Q: The target is a DUF7696 family protein from Burkholderiaceae, possibly a single domain of it.

Target sequence: MLLKNNLDTRIAEVIRSRISEERAYFDTSSPQWREQCEAADAATRTERERGVLLSHITETRGHATAERISRNAEAYRKSAIFFLETVSKRPRGGLLTFSANC

Starting nanobody, numbered sequentially: QVQLVESGGGLVQAGGSLRLSCAASRSIPVPPIMGWYRQAPGKQRELVADIFSSGSTDYADSVKGRFTIARDNAKNTAYLQMNSLKPEDTAVYYCNARGFRRRDRDLWGQGTQVTVSS

Structure prediction before any mutation:
């Protein structure tokens, strides 16, 4: 059995890898990139820490900014969870693999 | 199509060591996760160890303290140092890489045989 890495730790590692790869496709001098990095950072934090961070952003930069960051952070987390849940298998046999079993 | 290629398997006496290597056949974006799986005759494939591009690792309890996984992100290569080998480590060892692009999402090698004699 593997060492216990909690799911949040593995999610955070995937998100860090994702934002690192995305850097190659963004204008890294843009405000949009900075906001994307803030969203990735928020997504790697615990739920409690993320809430505190978003409250601070709301107070200092307004609700609209906090909402964008929150939505993008959730998208990062959802994508990372999906990535970690993808079954590591040999190539799937098209429709036969799923049609009978779902 | 990208292929993973394993090397370094073979026959070794119990207590011995082997080092497995795995490389991608062509350039790909650095995979977030690379890992080693093994399958013994009549058994299901099991995860042995994985490693994130950050260097963060995880190991199966049965190999903890004996096996070390490493990677070289510049070469998209993973290594498995296997020390203090036991007969129960006998299996075909497979390299796996998981990338964000659909064509790199779940790449496997052909496997390399490791046999540990008593």
């Amino acid at each position: 059995m593997l060492l216990k890495n909690n799911l949040d730790t593995r999610i955070a590692e995937v998100i860090r890898s994702r934002i690192s790869e995305e850097r190659a496709y963004f204008d890294t001098s843009s405000p949009q990139w900075r906001e994307q990095c803030e969203a990735a950072d928020a997504a790697t934090r615990t739920e409690r820490e993320r809430g505190v961070l978003l409250s601070h952003i709301t107070e200092t930069r307004g609700h609209a900014t906090a909402e964008r960051i929150s939505r993008n952070a959730e998208a990062y987390r959802k994508s990372a969870i999906f990535f970690l849940e993808t079954v590591s298998k040999r190539p799937r046999g098209g429709l036969l693999t799923f049609s009978a079993n779902c | 199509q990208v292929q993973l290629v394993e090397s370094g398997g073979g026959l070794v006496q119990a207590g011995g060591s082997l080092r497995l290597s795995c490389a991608a056949s062509r350039s790909i974006p650095v995979p977030p996760i690379m890992g080693w799986y093994r399958q013994a005759p009549g058994k299901q494939r099991e995860l042995v160890a994985d490693i994130f591009s950050s260097g963060s690792t995880d190991y199966a309890d049965s190999v903890k303290g004996r096996f070390t996984i490493a990677r070289d992100n510049a070469k998209n290569t993973a290594y498995l140092q296997m020390n203090s080998l036991k007969p129960e480590d006998t299996a075909v060892y497979y390299c796996n890489a998981r990338g964000f692009r659909r064509r790199d999402r779940d790449l496997w090698g052909q496997g390399t045989q490791v046999t540990v004699s008593s």

A: All structures and changes in binding described here are predicted, not measured.

Q: Is a variant with p.Ser56Arg and p.Arg98Leu predicted to retain less affinity than the starting design?

A: Yes, far less. At the start, the binder's Ser56 in CDR2 grazes target Glu13, and its Arg98 in CDR3 rests against target Phe83. The variant has no reliable placement, so neither substitution can be singled out. The starting design remains the baseline.

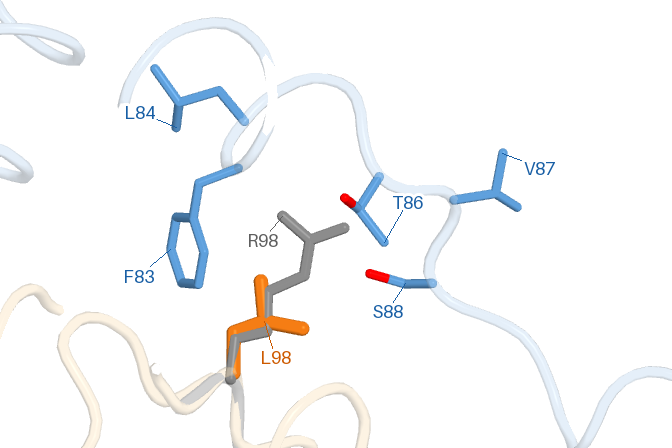
Here p.Arg98Leu is overlaid on the earlier pose near target Phe83 and Val87, with the old side chain gray, the new one orange and target residues blue. Dashes in these pictures mark polar contacts in a single prediction; a bond that most other predictions lack is treated as absent in the text.

Q: Would p.Pro32Ala, p.Asp50Gln and p.Ser54Arg hurt how this binder sticks?

A: Yes, they are predicted to hurt badly. In the baseline, CDR1's Pro32 lies against target Ser17 and Phe83. In CDR2, Asp50 forms a salt bridge with target Arg10, and Ser54 hydrogen-bonds to target Glu13. The new contacts are uncertain, but neutral glutamine cannot supply that salt bridge, which may contribute.

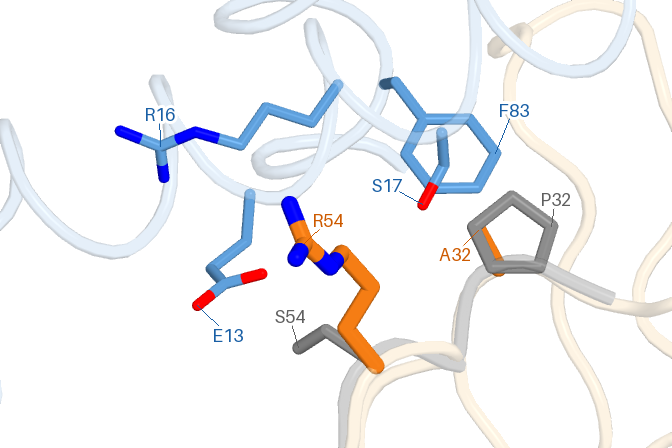
The substitutions p.Ser54Arg and p.Pro32Ala are overlaid on the earlier pose beside target Glu13, Ser17 and Phe83.

Q: Good or bad for predicted binding: p.Ile28Thr with p.Asp106Asn?

A: Very bad, with no dependable pose. CDR1's Ile28 has no lasting target contact, and CDR3's Asp106 only brushes target Val87 and Ser88, so the contacts don't explain the loss.

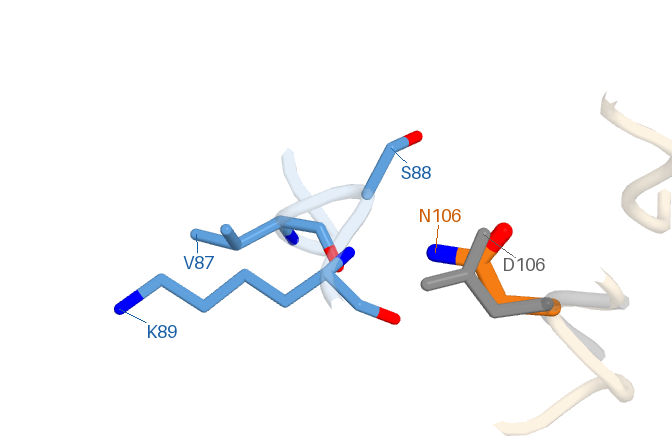
The substitution p.Asp106Asn is overlaid on the earlier pose near target Val87, Ser88 and Lys89.

Q: Characterise the effect of p.Ile33Leu, p.Arg98Leu and p.Asp106Asn.

A: Favourable: predicted binding improves, and the binder shifts position. Leu98 keeps arginine's contact with target Phe83 and adds Val87, plausibly because leucine suits that hydrophobic patch. In CDR1, Ile33's contact with Phe83 gives way to Leu33 skimming target Arg10, Phe83 and Leu84, while Asn106 just reaches Val87. Credit cannot be divided, and two of these substitutions also appear in earlier losing variants, so context seems to matter. This becomes the baseline.

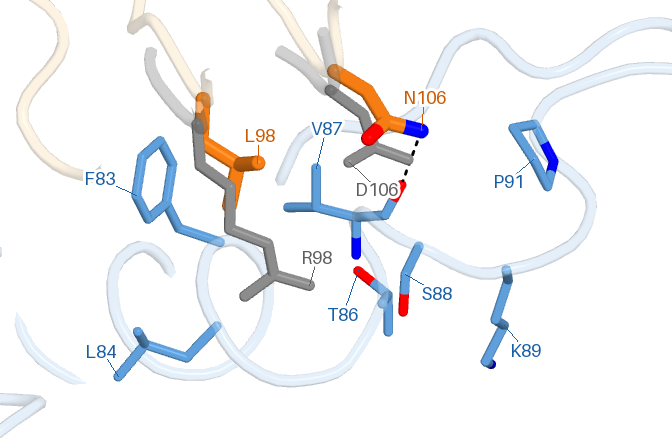
The substitutions p.Arg98Leu and p.Asp106Asn are shown with target Phe83, Leu84, Thr86 and Val87.

Q: Is the p.Ser53Asn variant expected to retain less affinity than the baseline?

A: No, it should hold more. Ser53 in CDR2 only grazes target Ser17, whereas Asn53 hydrogen-bonds to it. The longer amide side chain probably spans a gap that serine cannot. Asn53 joins the baseline.

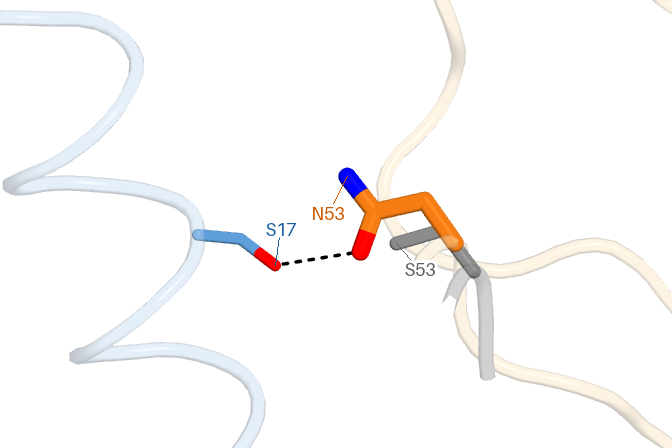
The substitution p.Ser53Asn is shown beside target Ser17.

Q: Would p.Ser56Arg with p.Thr57Ala hurt binding?

A: No, they are predicted to help. Where serine hardly reaches target Glu13, Arg56 lies along target Thr9 and Glu13 and hydrogen-bonds to Asn6. Its length and polar tip seem suited to this helix face, though the same substitution belonged to a losing pair in the first trial. Neighbouring position 57 makes no steady contact either way. Elsewhere, the binder's Phe52 gains target Leu84, Asp58 forms a salt bridge with target Arg10, and framework Trp108 meets target Val87. Both substitutions enter the baseline.

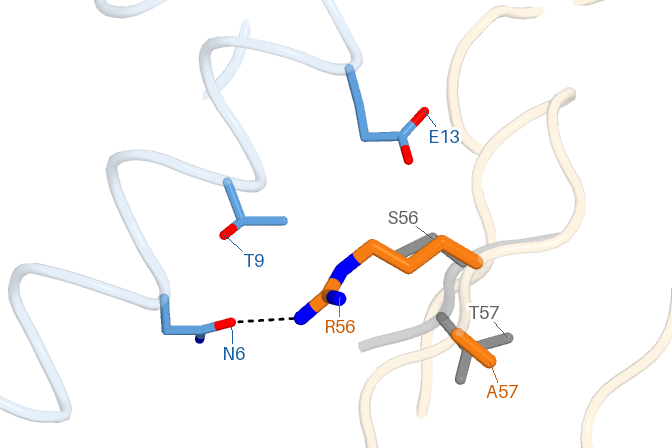
The substitutions p.Ser56Arg and p.Thr57Ala are shown with target Asn6, Thr9 and Glu13.

Q: Good or bad for binding: p.Arg102Trp?

A: Very bad, by prediction, and the variant cannot be placed with confidence. Arg102 in CDR3 has no stable target contact, so contacts offer no explanation. A bulky aromatic might disturb the loop, but that is conjecture.

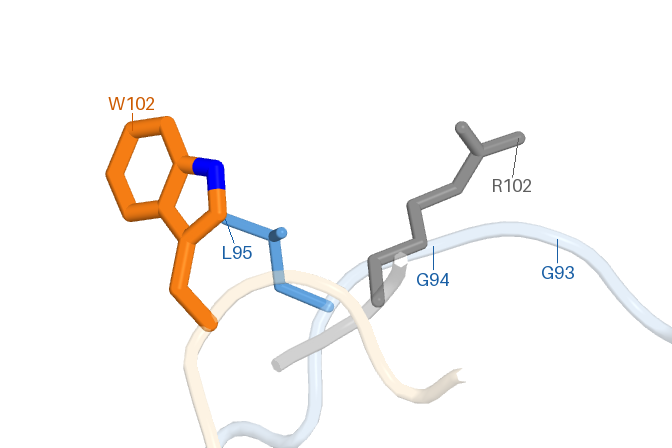
The substitution p.Arg102Trp is overlaid on the earlier pose near target Gly93, Gly94 and Leu95.

Q: Characterise the effect of p.Pro32Leu, p.Arg102Ser and p.Asn106Asp.

A: Strongly unfavourable: predicted binding suffers, and no clear pose emerges. In the baseline, Pro32 sits against target Ser17 and Phe83, Asn106 now rests on target Thr86, and Arg102 has no regular partner. Losing proline's rigidity or restoring a negative charge at 106 could matter, but the effects are inseparable.

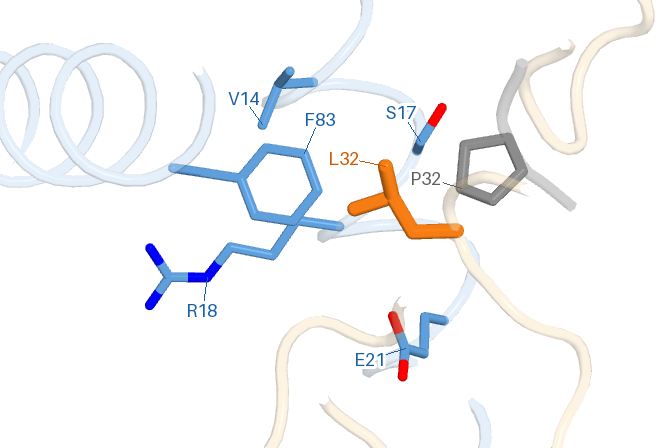
The substitution p.Pro32Leu is shown near target Ser17 and Phe83.

Q: Is a variant with p.Arg56Leu, p.Leu98Ile and p.Phe100Met predicted to retain less affinity?

A: Yes, much less. Leu56 touches target Asn5 and Glu13, but its side chain cannot make arginine's hydrogen bond to Asn6. Ile98 keeps target Phe83 and Val87 but loses Thr86. In CDR3, Met100 keeps target Ser17, Arg18 and Glu21 but loses Val14 and Phe83, suggesting that phenylalanine's broad ring bridges the helices better.

The binder shifts and Trp108 leaves Val87. New contacts, from Leu33 to Phe83, Asp58 to target Leu3 and the Ala57 backbone to Asn5, apparently don't compensate.

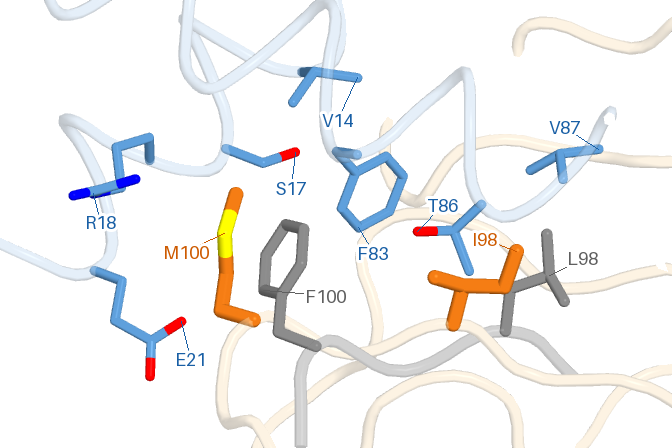
The substitutions p.Phe100Met and p.Leu98Ile are shown with target Val14, Ser17, Arg18, Glu21, Phe83 and Val87.

Q: Would p.Ala57Thr, p.Gly99Ser and p.Phe100Gly hurt binding?

A: Yes, severely, in the prediction, leaving no trustworthy pose. Ala57 has no steady partner, and CDR3's Gly99 merely brushes target Phe83. Phe100, however, spans target Val14, Ser17, Arg18, Glu21 and Phe83. Removing its ring is a likely cause, though this trial doesn't isolate it.

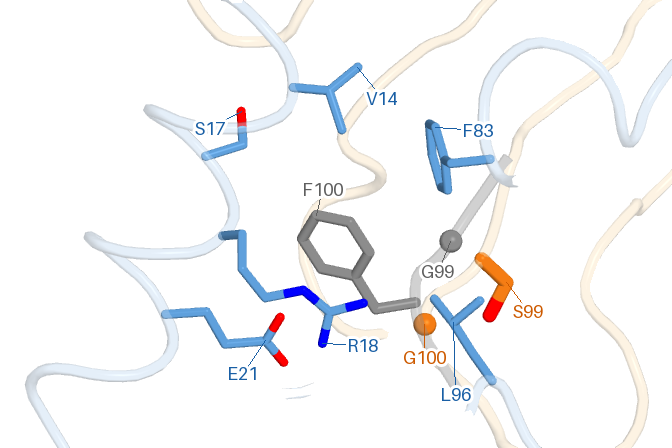
The substitutions p.Phe100Gly and p.Gly99Ser are overlaid on the earlier pose near target Val14, Arg18 and Phe83.

Q: Good or bad for predicted binding: p.Pro32Thr with p.Asn106Gln?

A: Bad. Thr32 keeps proline's contacts with target Ser17 and Phe83 and adds a hydrogen bond to Ser17. Gln106 trades a firm contact with target Thr86 for glancing ones with the target's Thr86, Val87, Lys89, Leu96 and Phe98. As the binder moves, Leu33 gains Phe83, Phe52 exchanges target Leu84 for Val14, and Trp108 loses Val87. The added hydrogen bond seems not to offset the rearrangement.

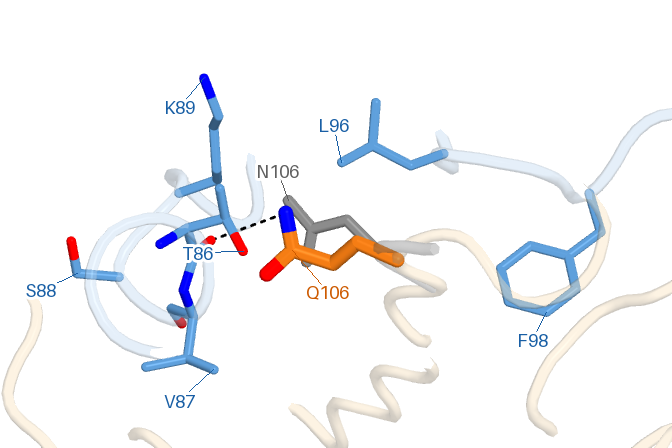
The substitution p.Asn106Gln is shown near target Thr86, Val87 and Lys89, with the old binder overlaid on the new pose.

Q: Characterise the effect of p.Asp58Gly, p.Gly99Gln and p.Phe100Leu.

A: Strongly unfavourable: modelled binding suffers, and placement becomes uncertain. Glycine removes the charge that CDR2's Asp58 pairs with target Arg10. Glutamine adds bulk where Gly99 skims target Phe83, and leucine offers less surface than Phe100's ring. Any of these could contribute.

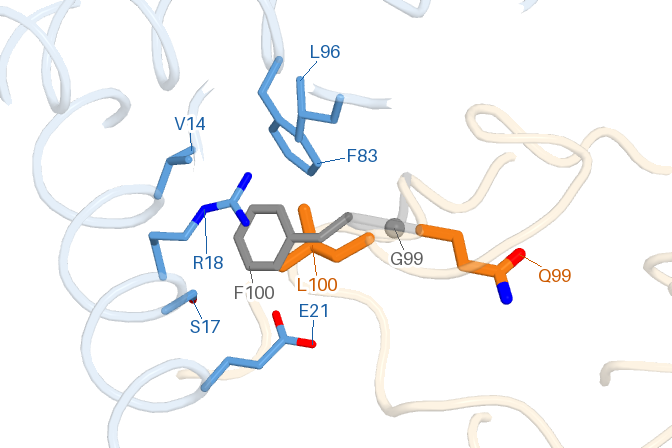
The substitutions p.Phe100Leu and p.Gly99Gln are overlaid on the earlier pose near target Val14, Arg18 and Phe83.

Q: Is a variant with p.Phe52Ile and p.Asn106Gln expected to retain less affinity?

A: Yes, far less, with no settled pose. CDR2's Phe52 lies against target Arg10, Glu13 and Leu84, a surface that isoleucine may be too small to cover. But Asn106, which contacts target Thr86, changes too, and Gln106 has already appeared in a losing variant.

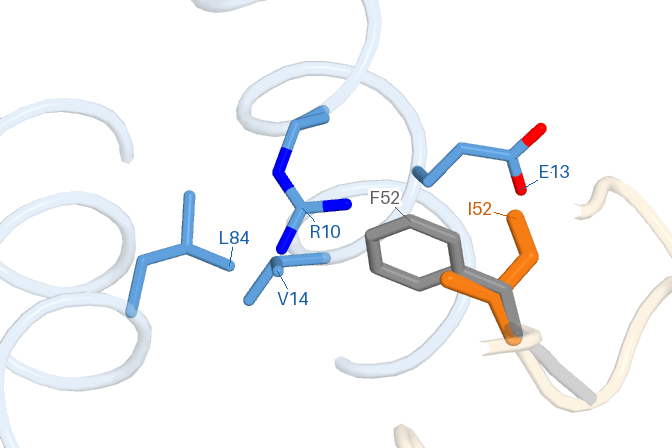
The substitution p.Phe52Ile is overlaid on the earlier pose among target Arg10, Glu13, Val14 and Leu84.

Q: Would p.Arg105Gly hurt binding?

A: Yes, it is predicted to hurt greatly. Arg105 in CDR3 leans on target Thr86, and without it the binder has no convincing placement. Glycine removes that side chain and may also make the loop too flexible.

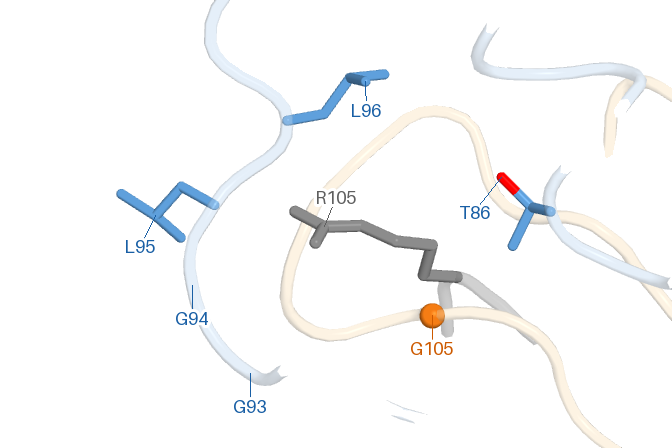
The substitution p.Arg105Gly is overlaid on the earlier pose near target Thr86 and Leu96.

Q: Good or bad for binding: p.Asp50Gly with p.Leu98Phe?

A: Very bad, according to the prediction, which gives no reliable pose. Glycine cannot keep Asp50's salt bridge to target Arg10, while phenylalanine adds bulk where Leu98 meets target Phe83, Thr86 and Val87. Either could be responsible.

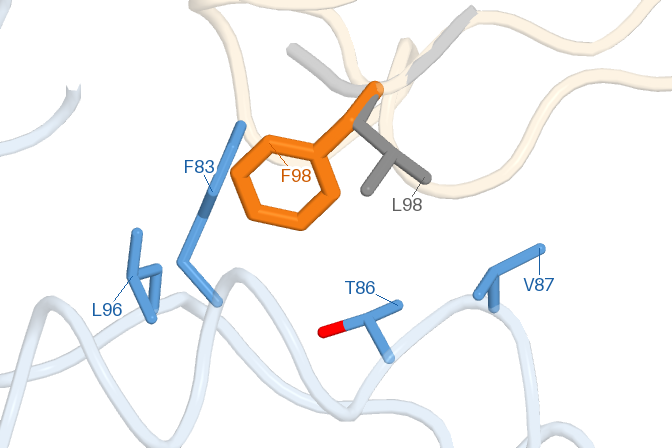
The substitution p.Leu98Phe is overlaid on the earlier pose beside target Phe83, Thr86 and Val87.

Q: Characterise the effect of p.Arg56Gly.

A: Strongly unfavourable: predicted binding suffers. The hydrogen bond to target Asn6 and the contact with Thr9 disappear, leaving Gly56 just brushing Glu13. The binder shifts, and Trp108 loses target Val87. This lone substitution supports the inference that Arg56 anchors the baseline's pose.

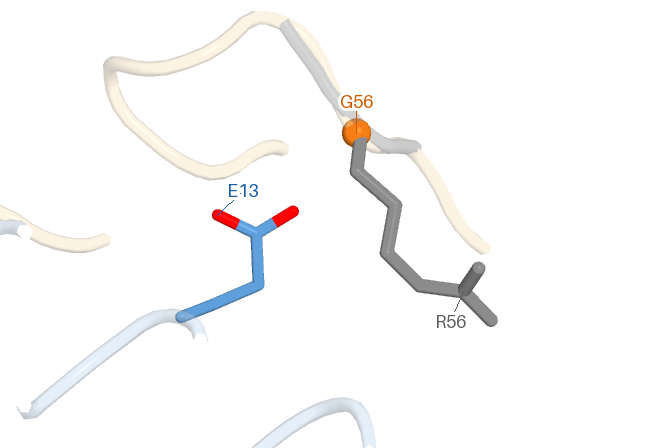
The substitution p.Arg56Gly is shown beside target Glu13, with the old binder overlaid on the new pose.

Q: Is the variant with p.Leu98Phe alone predicted to retain less affinity?

A: Yes, much less. The binder's Phe98 still meets target Phe83, Thr86 and Val87, but the pose moves. Although Leu33 gains Val87, Pro32 loses target Ser17, framework Tyr37 loses Val87, and Phe52 loses target Leu84. The larger ring probably keeps its own contacts at its neighbours' expense.

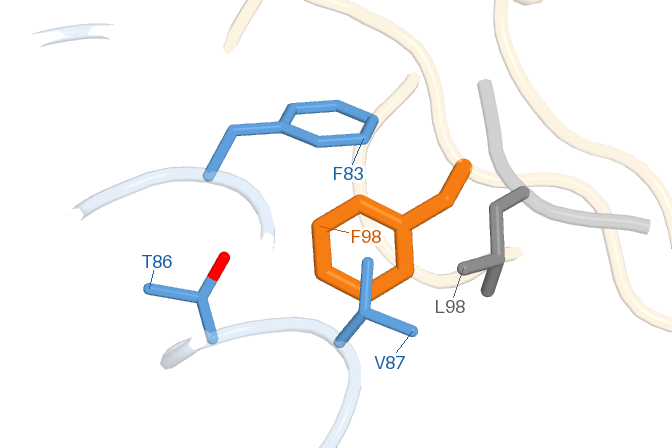
The substitution p.Leu98Phe is shown with target Phe83, Thr86 and Val87.

Q: Which design comes out best overall?

A: The baseline from the sixth trial, carrying p.Ile33Leu, p.Ser53Asn, p.Ser56Arg, p.Thr57Ala, p.Arg98Leu and p.Asp106Asn. It is predicted to bind far better than the starting design, with a confidently modelled interface.

Its sequence: QVQLVESGGGLVQAGGSLRLSCAASRSIPVPPLMGWYRQAPGKQRELVADIFNSGRADYADSVKGRFTIARDNAKNTAYLQMNSLKPEDTAVYYCNALGFRRRDRNLWGQGTQVTVSS

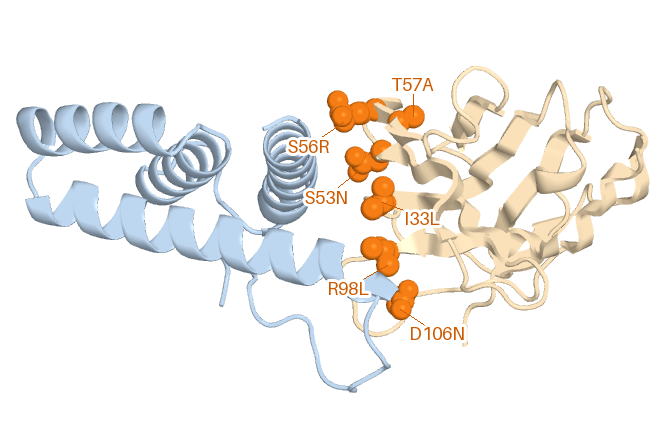
The whole final complex shows the target in pale blue, the binder in pale orange and side chains differing from the start as orange spheres.

Q: What does this target want from a binder?

A: Along the target helix from Asn6 to Glu21, the predictions favour matched polar partners in CDR2. Acidic Asp50 and Asp58 pair with target Arg10, Asn53 hydrogen-bonds to Ser17, Ser54 to Glu13, and the long Arg56 reaches Asn6. The binder's aromatic Phe52 and Phe100, with its compact Pro32, link that helix to the one bearing target Phe83 and Leu84.

Around target Phe83, Thr86 and Val87, they favour a medium-sized hydrophobic side chain, the binder's Leu98, supported by Tyr37 and Trp108 on Val87 and by Arg105 and Asn106 on Thr86.

Single substitutions argue against glycine at binder positions 56 and 105, phenylalanine at 98 and tryptophan at 102. Less certainly, since the evidence comes from combinations, the predictions disfavour removing the acids at 50 and 58, the aromatic rings at 52 and 100, or the proline at 32.